A lone phenylalanine, set in a loop beside leucine-rich helices, marked this site on the NAD(P)H-hydrate dehydratase of Paenibacillus. The site also included tyrosines and several arginines. All structures and effects described here were computed, with each verdict resting on a model's rating of a predicted interface and none on an experiment.

The target sequence was: IEDLRAAAEVAKGHKVSGKVTAIVVPGSGRVKLQAEREGLAAGKTALAIGPGMGRFAGDAAWLRAIWTGAPCPLVVDADALNMIADAGGLGAWPQRDGAAILTPHPGEMARLTGLTAREVQRDRIGLARRYAVQHGVTLVLKGARTVTATPAGDVYVNPSGNPGMATGGAGDALAGLIAGLLAQDFDAGLAAALGVYLHGLAGDRAAASRPSPGSMIAGDIINCL

The starting design, a helical minibinder of 86 residues, was: SIEDDVKDLVKKIRKKVDGFDAADVEAGMMAESDEGIETIIELIQATAKTVTEQFPDGSPDEIIELAARTFEVLVSELEEEYEEEQ

Modelled complex:
């Protein structure tokens, strides 16, 4: 909980020198600011919110304050997505000026949209695209082929990753990775698509022999009209 | 060629991560320790940063493909070094 408050203070415009990503680590009493190894550190503030946080009284209002007031890019995952859903979905909140990346799995997406899980899975690409354009966010809809959609209507379908990566630890690592890329001044769409792909490649290597070369994502982009 | 670009990128990234412990890379690939996971995240970020610095005009598709190939070679070399040290 104290990490959430520290992240909120950073989001309210306290300056953080540009070598670190602010990552909220629940239960520690501090925001985890990861300085990269010497010579790798460079970037701006970005916040990853949700992983390992749990739910608490007033959490949706707290998150809305960050959503509207934080001057930095956000990655919203896990229970933070459930906070938005419980508040009636993102349509009840103003669009942000800054970048926002939401990383739901299908169950979280169902709650965010009021759809059933079957409806979410029926047209994952179309749903992700419409949601991203409608709300001005980058949406990462996790699944066997994770879909990344941008507010401009671009869609990336990720070829990497495997079923063994459906654990909570894998999701926490993804949110932090994307936030770190945002802190390196990556465009939100690129940060999300690249983060998802490289995270999936690492997981594929951990789970088995090296798979086929990871070049398929270049051919799978579905442009929106 | 993309193979030549990958070789150059791996060399540049290897210099930036010269102090990385091969054991931490292996543990991170297996998700077995917080230090290992953080090391893999840093390797991914270093790869992404180096590719975009070398190819600032690359399209998102080009950047993603190059980063993915570079990361696979980088990790393969680091794992081979770890195995040779065993």
């Amino acid at each position: 909980i104290e990490d959430l408050r520290a992240a909120a203070e950073v989001a309210k415009g306290h300056k953080v020198s540009g070598k670190v990503t602010a990552i909220v680590v629940p239960g520690s009493g501090r925001v985890k600011l990861q300085a990269e190894r010497e010579g790798l550190a460079a970037g701006k503030t970005a916040l990853a919110i949700g992983p390992g946080m749990g739910r608490f009284a007033g959490d949706a209002a707290w998150l809305r304050a960050i959503w509207t007031g934080a001057p930095c890019p956000l990655v919203v995952d896990a229970d933070a997505l459930n906070m938005i859903a419980d508040a009636g979905g993102l349509g009840a909140w103003p669009q942000r000026d800054g970048a926002a990346i939401l990383t739901p799995h299908p169950g979280e997406m169902a709650r965010l949209t009021g759809l059933t899980a079957r409806e979410v899975q029926r047209d994952r690409i179309g749903l992700a695209r419409r949601y991203a354009v409608q709300h001005g966010v980058t949406l990462v809809l996790k699944g066997a082929r994770t879909v990344t959609a941008t507010p401009a209507g671009d869609v990336y379908v990720n070829p990497s990753g495997n079923p063994g990566m459906a654990t909570g630890g894998a999701g926490d690592a993804l949110a932090g990775l994307i936030a770190g890329l945002l802190a390196q001044d990556f465009d939100a769409g690129l940060a999300a698509a690249l983060g998802v792909y490289l995270h999936g490649l690492a997981g594929d290597r951990a789970a088995a022999s090296r798979p086929s070369p990871g070049s398929m994502i270049a051919g799978d982009i579905i442009n929106c009209l | 060629s993309i193979e030549d670009d990958v070789k150059d990128l791996v060399k540049k990234i290897r210099k930036k991560v010269d102090g990385f412990d091969a054991a931490d890379v292996e543990a991170g690939m297996m998700a077995e320790s917080d230090e290992g996971i953080e090391t893999i995240i840093e390797l991914i970020q270093a790869t992404a940063k180096t590719v975009t610095e070398q190819f600032p005009d690359g399209s998102p598709d080009e950047i993603i493909e190059l980063a993915a190939r570079t990361f696979e070679v980088l990790v393969s070399e680091l794992e081979e070094e770890y195995e040779e040290e065993q």

The first mutant carried A67→K in helix 4 of the binder. The starting design could not be placed reliably on the target, so the alanine had no assignable contacts. The mutation was predicted to impair binding. The mutant had no dependable placement either, leaving no structural explanation, and the starting design remained the current lead.

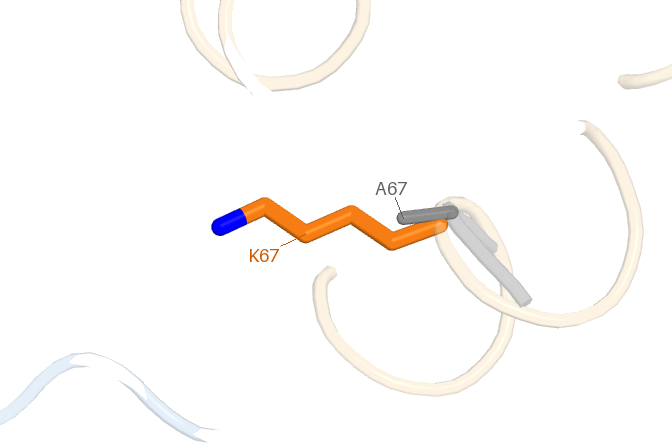
A67→K is shown with the old binder laid onto the new pose, the old side chain gray and the new one orange; target residues, blue in close-ups, are too distant to be drawn here. The close-ups each come from a single predicted structure, whose polar contacts are dashed; the text goes by what most predictions agree on, which may be fewer bonds.

A68→G and S76→D came together, both in helix 4, where neither original residue had a known partner. The pair was predicted to boost binding greatly and became the current lead. The binder now took a defined position, with G68 grazing target Y197, L198 and L201, and D76 forming a salt bridge with target R205. Glycine may have let the helix approach more closely while aspartate supplied a complementary charge, but this mutant could not separate their contributions.

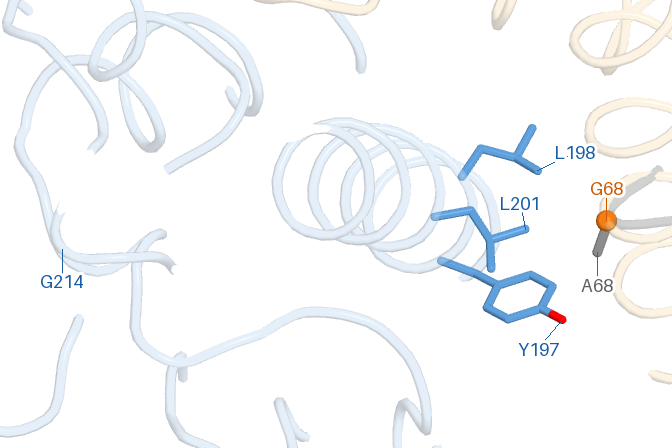
A68→G is shown with target Y197, L198, L201 and G214.

G68→N replaced the glycine that lay lightly against target Y197, L198 and L201. This mutant was expected to be a much weaker binder, and G68 stayed. The complex lost its defined arrangement, probably because a larger, polar side chain could neither fit nor satisfy its hydrogen bonds against that hydrophobic surface.

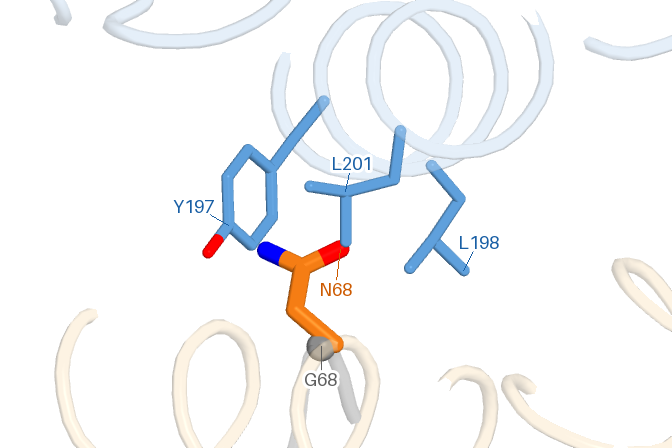
G68→N, laid onto the earlier design's pose, is shown with target Y197, L198 and L201.

In helix 3, I41→T altered a residue that rested against target L177. The mutation was predicted to strengthen binding and was carried forward. Threonine still packed against L177, but the binder shifted on the target. A smaller side chain with the same beta branching may have let the helix settle more favorably, although the contact alone did not explain the gain.

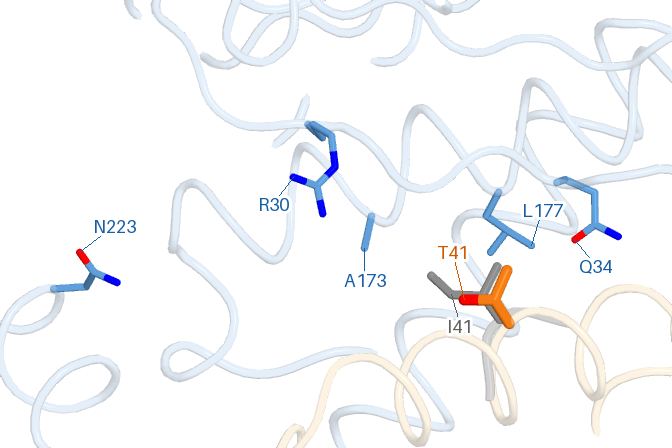
I41→T is shown with target R30, Q34, A173, L177 and N223.

E42→D shortened the neighboring glutamate, which lay along target R37 and formed a salt bridge with it. Predicted binding was essentially unchanged, and the current lead kept E42. The aspartate made no persistent contact, presumably for lack of reach, which suggested that this salt bridge contributed little.

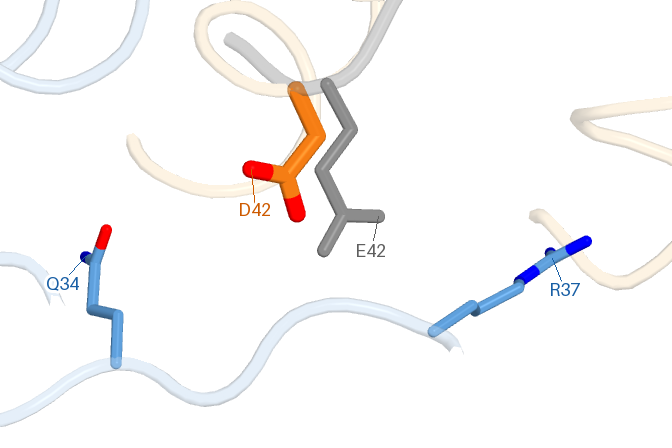
E42→D is shown with target Q34 and R37.

I44→V trimmed a helix 3 isoleucine in contact with target L177 and L198. The mutant was inferior by the score and was set aside. Valine reached the same leucines, but with one carbon fewer it probably filled the space between them less completely.

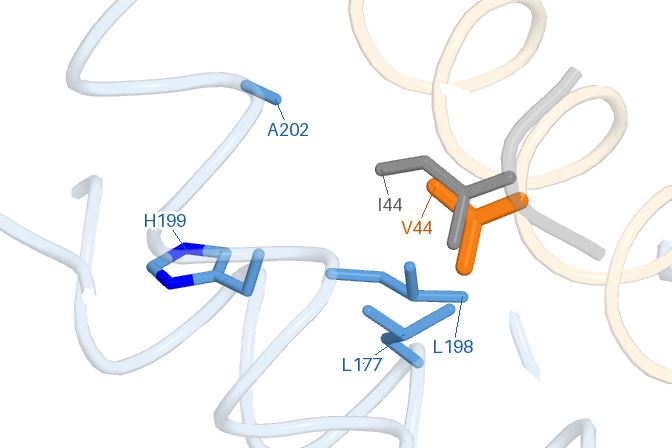
I44→V is shown with target L177, L198, H199 and A202.

D61→T and D76→S removed two negative charges from helix 4. D61 had only brushed target Y156, whereas D76 held the salt bridge to target R205. The mutant was about level with the current lead by the score, and neither mutation was kept. The binder shifted, T61 had no lasting partner, and S76 made only glancing contact with R205. Unless the two mutations offset each other, the salt bridge was dispensable, pointing indirectly to G68 as the larger source of the earlier gain.

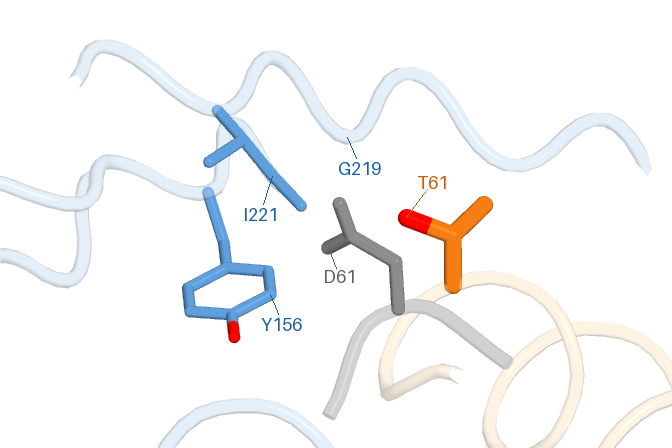
D61→T is shown with target Y156, G219 and I221.

Q45→I changed a helix 3 glutamine that hydrogen bonded to the backbone of target L177 and packed against L177, G180 and L181. It was predicted to improve binding, and the mutant became the current lead. Isoleucine gave up the hydrogen bond while covering the same residues. A nonpolar side chain likely suited this leucine-lined patch better, since burying an amide carries a desolvation cost that a hydrogen bond may not repay.

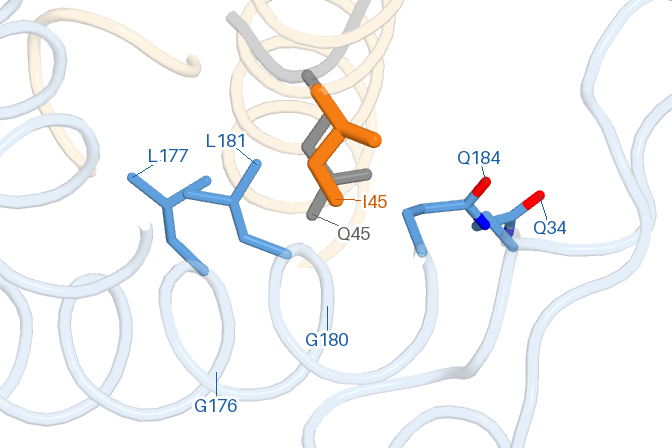
Q45→I is shown with target L177, G180, L181 and Q184 among its neighbors.

One turn along helix 3, A48→S added a hydroxyl to an alanine nestled against target F186 and L194. The mutation was predicted to diminish binding sharply and was dropped. No reliable binding position remained. Although serine is little larger than alanine, its hydroxyl would probably have been buried among hydrocarbons without a partner, and it is also less favorable in a helix.

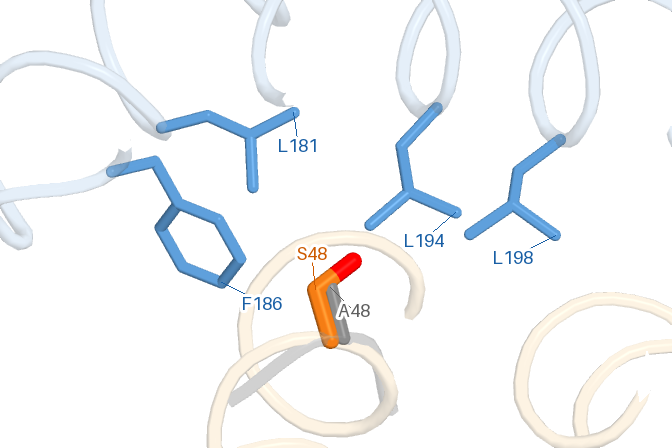
A48→S, laid onto the earlier design's pose, is shown with target L181, F186, L194 and L198.

A67→I enlarged the helix 4 alanine, which in the current lead sat against target L198. This mutant was far inferior by the score, so alanine was retained. The binder could no longer be placed with confidence. Because isoleucine preserved the nonpolar character of the position, its bulk and branching were the likely problem.

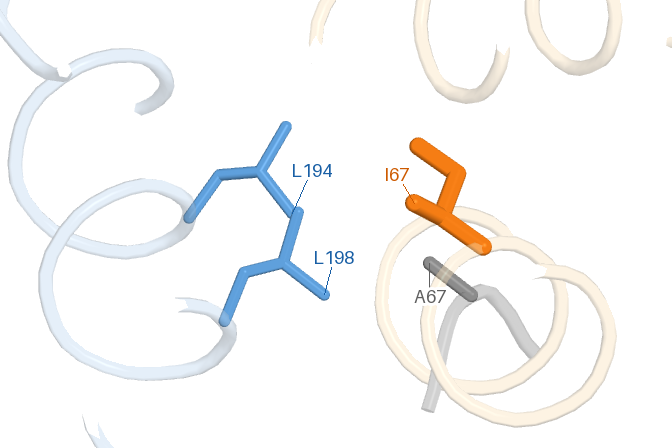
A67→I is shown with target L194 and L198.

E32→Q neutralized a glutamate in a binder loop that had no consistent contact with the target. Binding was predicted to stay much the same, and the mutation was not adopted. Glutamine found no regular partner either, so the charge at this position appeared to matter little.

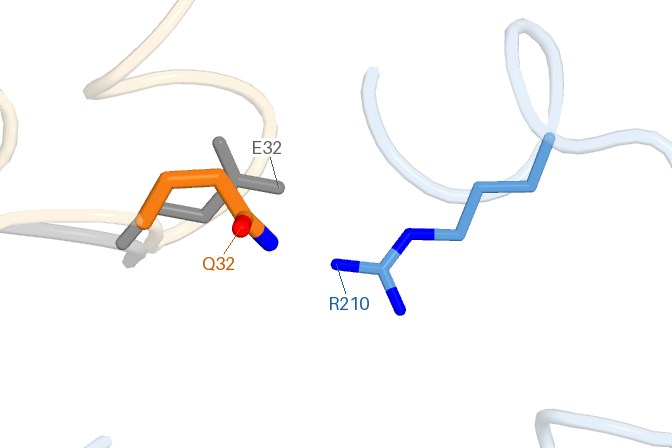
E32→Q is shown with target R210.

E38→D shortened a glutamate in binder helix 3 that likewise made no sustained contact. The mutant was expected to bind about as well as the current lead, which stayed in place. Aspartate just reached target K32, apparently too marginally for the opposite charges to make a difference.

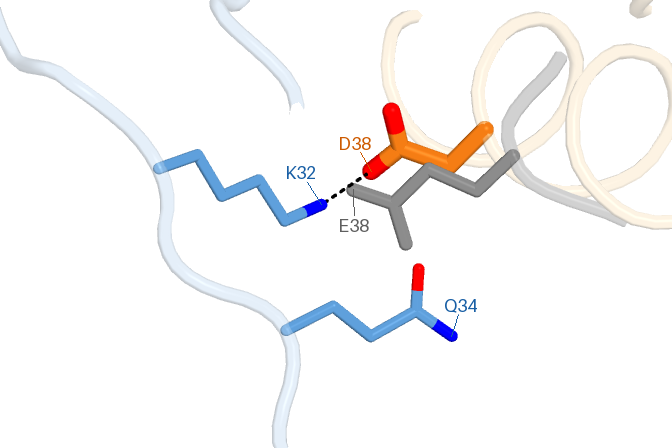
Binder E38→D is shown with target K32 and Q34.

A67→K was then tried in the current lead, where the alanine leaned on target L198. It was predicted to weaken binding severely and was discarded. The mutant had no trustworthy placement. Burying a charge could have added to the penalty, but the similar result with isoleucine made lack of room the simplest explanation for both.

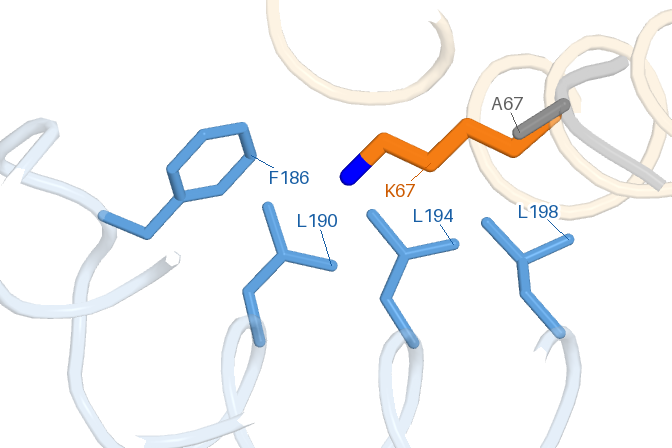
A67→K, laid onto the earlier design's pose, is shown with target F186, L190, L194 and L198.

K16→R in helix 1 was paired with E72→P in helix 4. The lysine had skimmed target E38 and G39, and the glutamate had packed against target L201. Together they left predicted binding about where it was, and neither was carried forward. R16 hydrogen bonded to the backbone of target G39 and lay against target L40. P72 made only faint contact with target L201 and R205, and binder F71 lost its packing against target L198 and L201. Gains from the arginine may have balanced a distortion of helix 4 by proline, but neither mutation was tested alone.

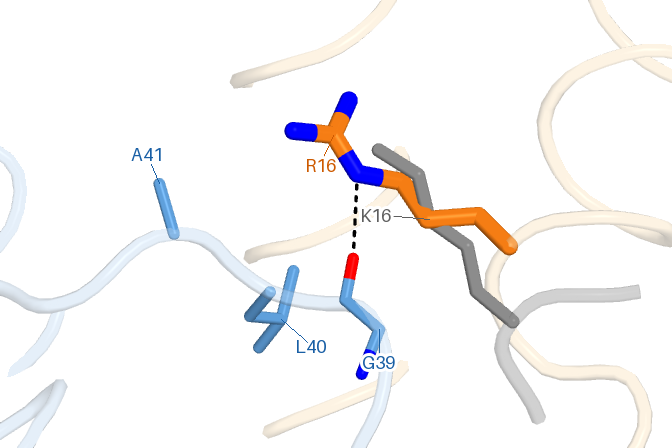
K16→R is shown with target G39, L40 and A41.

I40→L reshaped a residue in binder helix 3 that scarcely reached target A202. The mutant was expected to be a stronger binder and became the current lead. The new leucine packed against A202. Since the two side chains are alike in size and hydrophobicity, the gain probably came from shape, with leucine branching farther from the backbone and closing the gap to the small alanine.

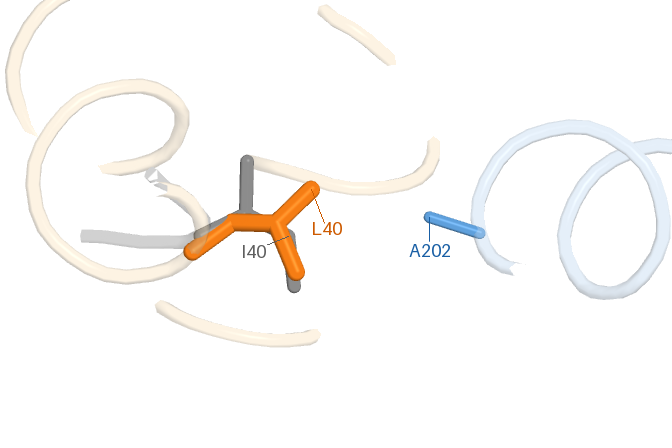
Binder I40→L is shown with target A202.

That mutant was the best design overall. It combined I40→L, I41→T, Q45→I, A68→G and S76→D, had a confidently modelled interface, and was predicted to bind far more strongly than the starting design.

Its sequence was: SIEDDVKDLVKKIRKKVDGFDAADVEAGMMAESDEGIETLTELIIATAKTVTEQFPDGSPDEIIELAGRTFEVLVDELEEEYEEEQ

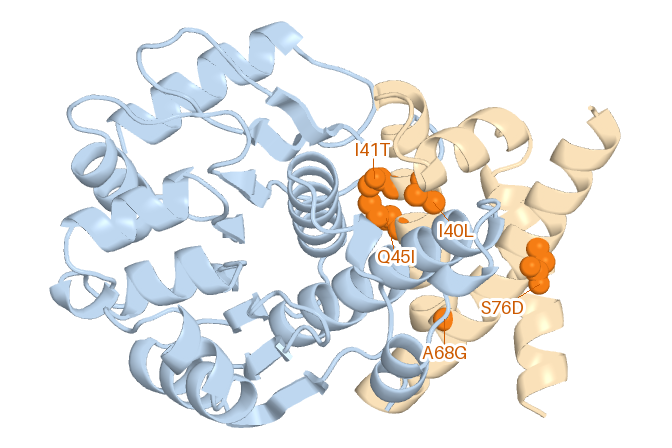
The whole final complex is shown with the target pale blue, the binder pale orange and the side chains that differ from the start as orange spheres.

The predictions favored a binder that laid helices 3 and 4 closely over the hydrophobic surface formed by target L177, L181, F186, L194, L198, L201 and A202. On helix 3, they preferred leucine at 40 against target A202, threonine over isoleucine at 41, isoleucine over valine at 44, and isoleucine over glutamine at 45. Small residues appeared just as important: alanine at 48 against target F186 and L194, alanine at 67 against target L198, and glycine at 68. Binder I63, I64 and F71 extended the nonpolar contact, although they were never mutated.

Around this core, binder E72, D76 and E79 formed salt bridges with target R205, while binder T39 hydrogen bonded to target R37 and binder K49 to the backbone of target Q184. No single polar contact was shown to be essential, and mutants altering the acidic residues at binder positions 32, 38, 42, 61, 72 and 76 changed the score little. The predictions chiefly favored a close nonpolar fit, and argued against a hydroxyl at 48, added bulk at 67 or 68, and a shorter side chain at 44.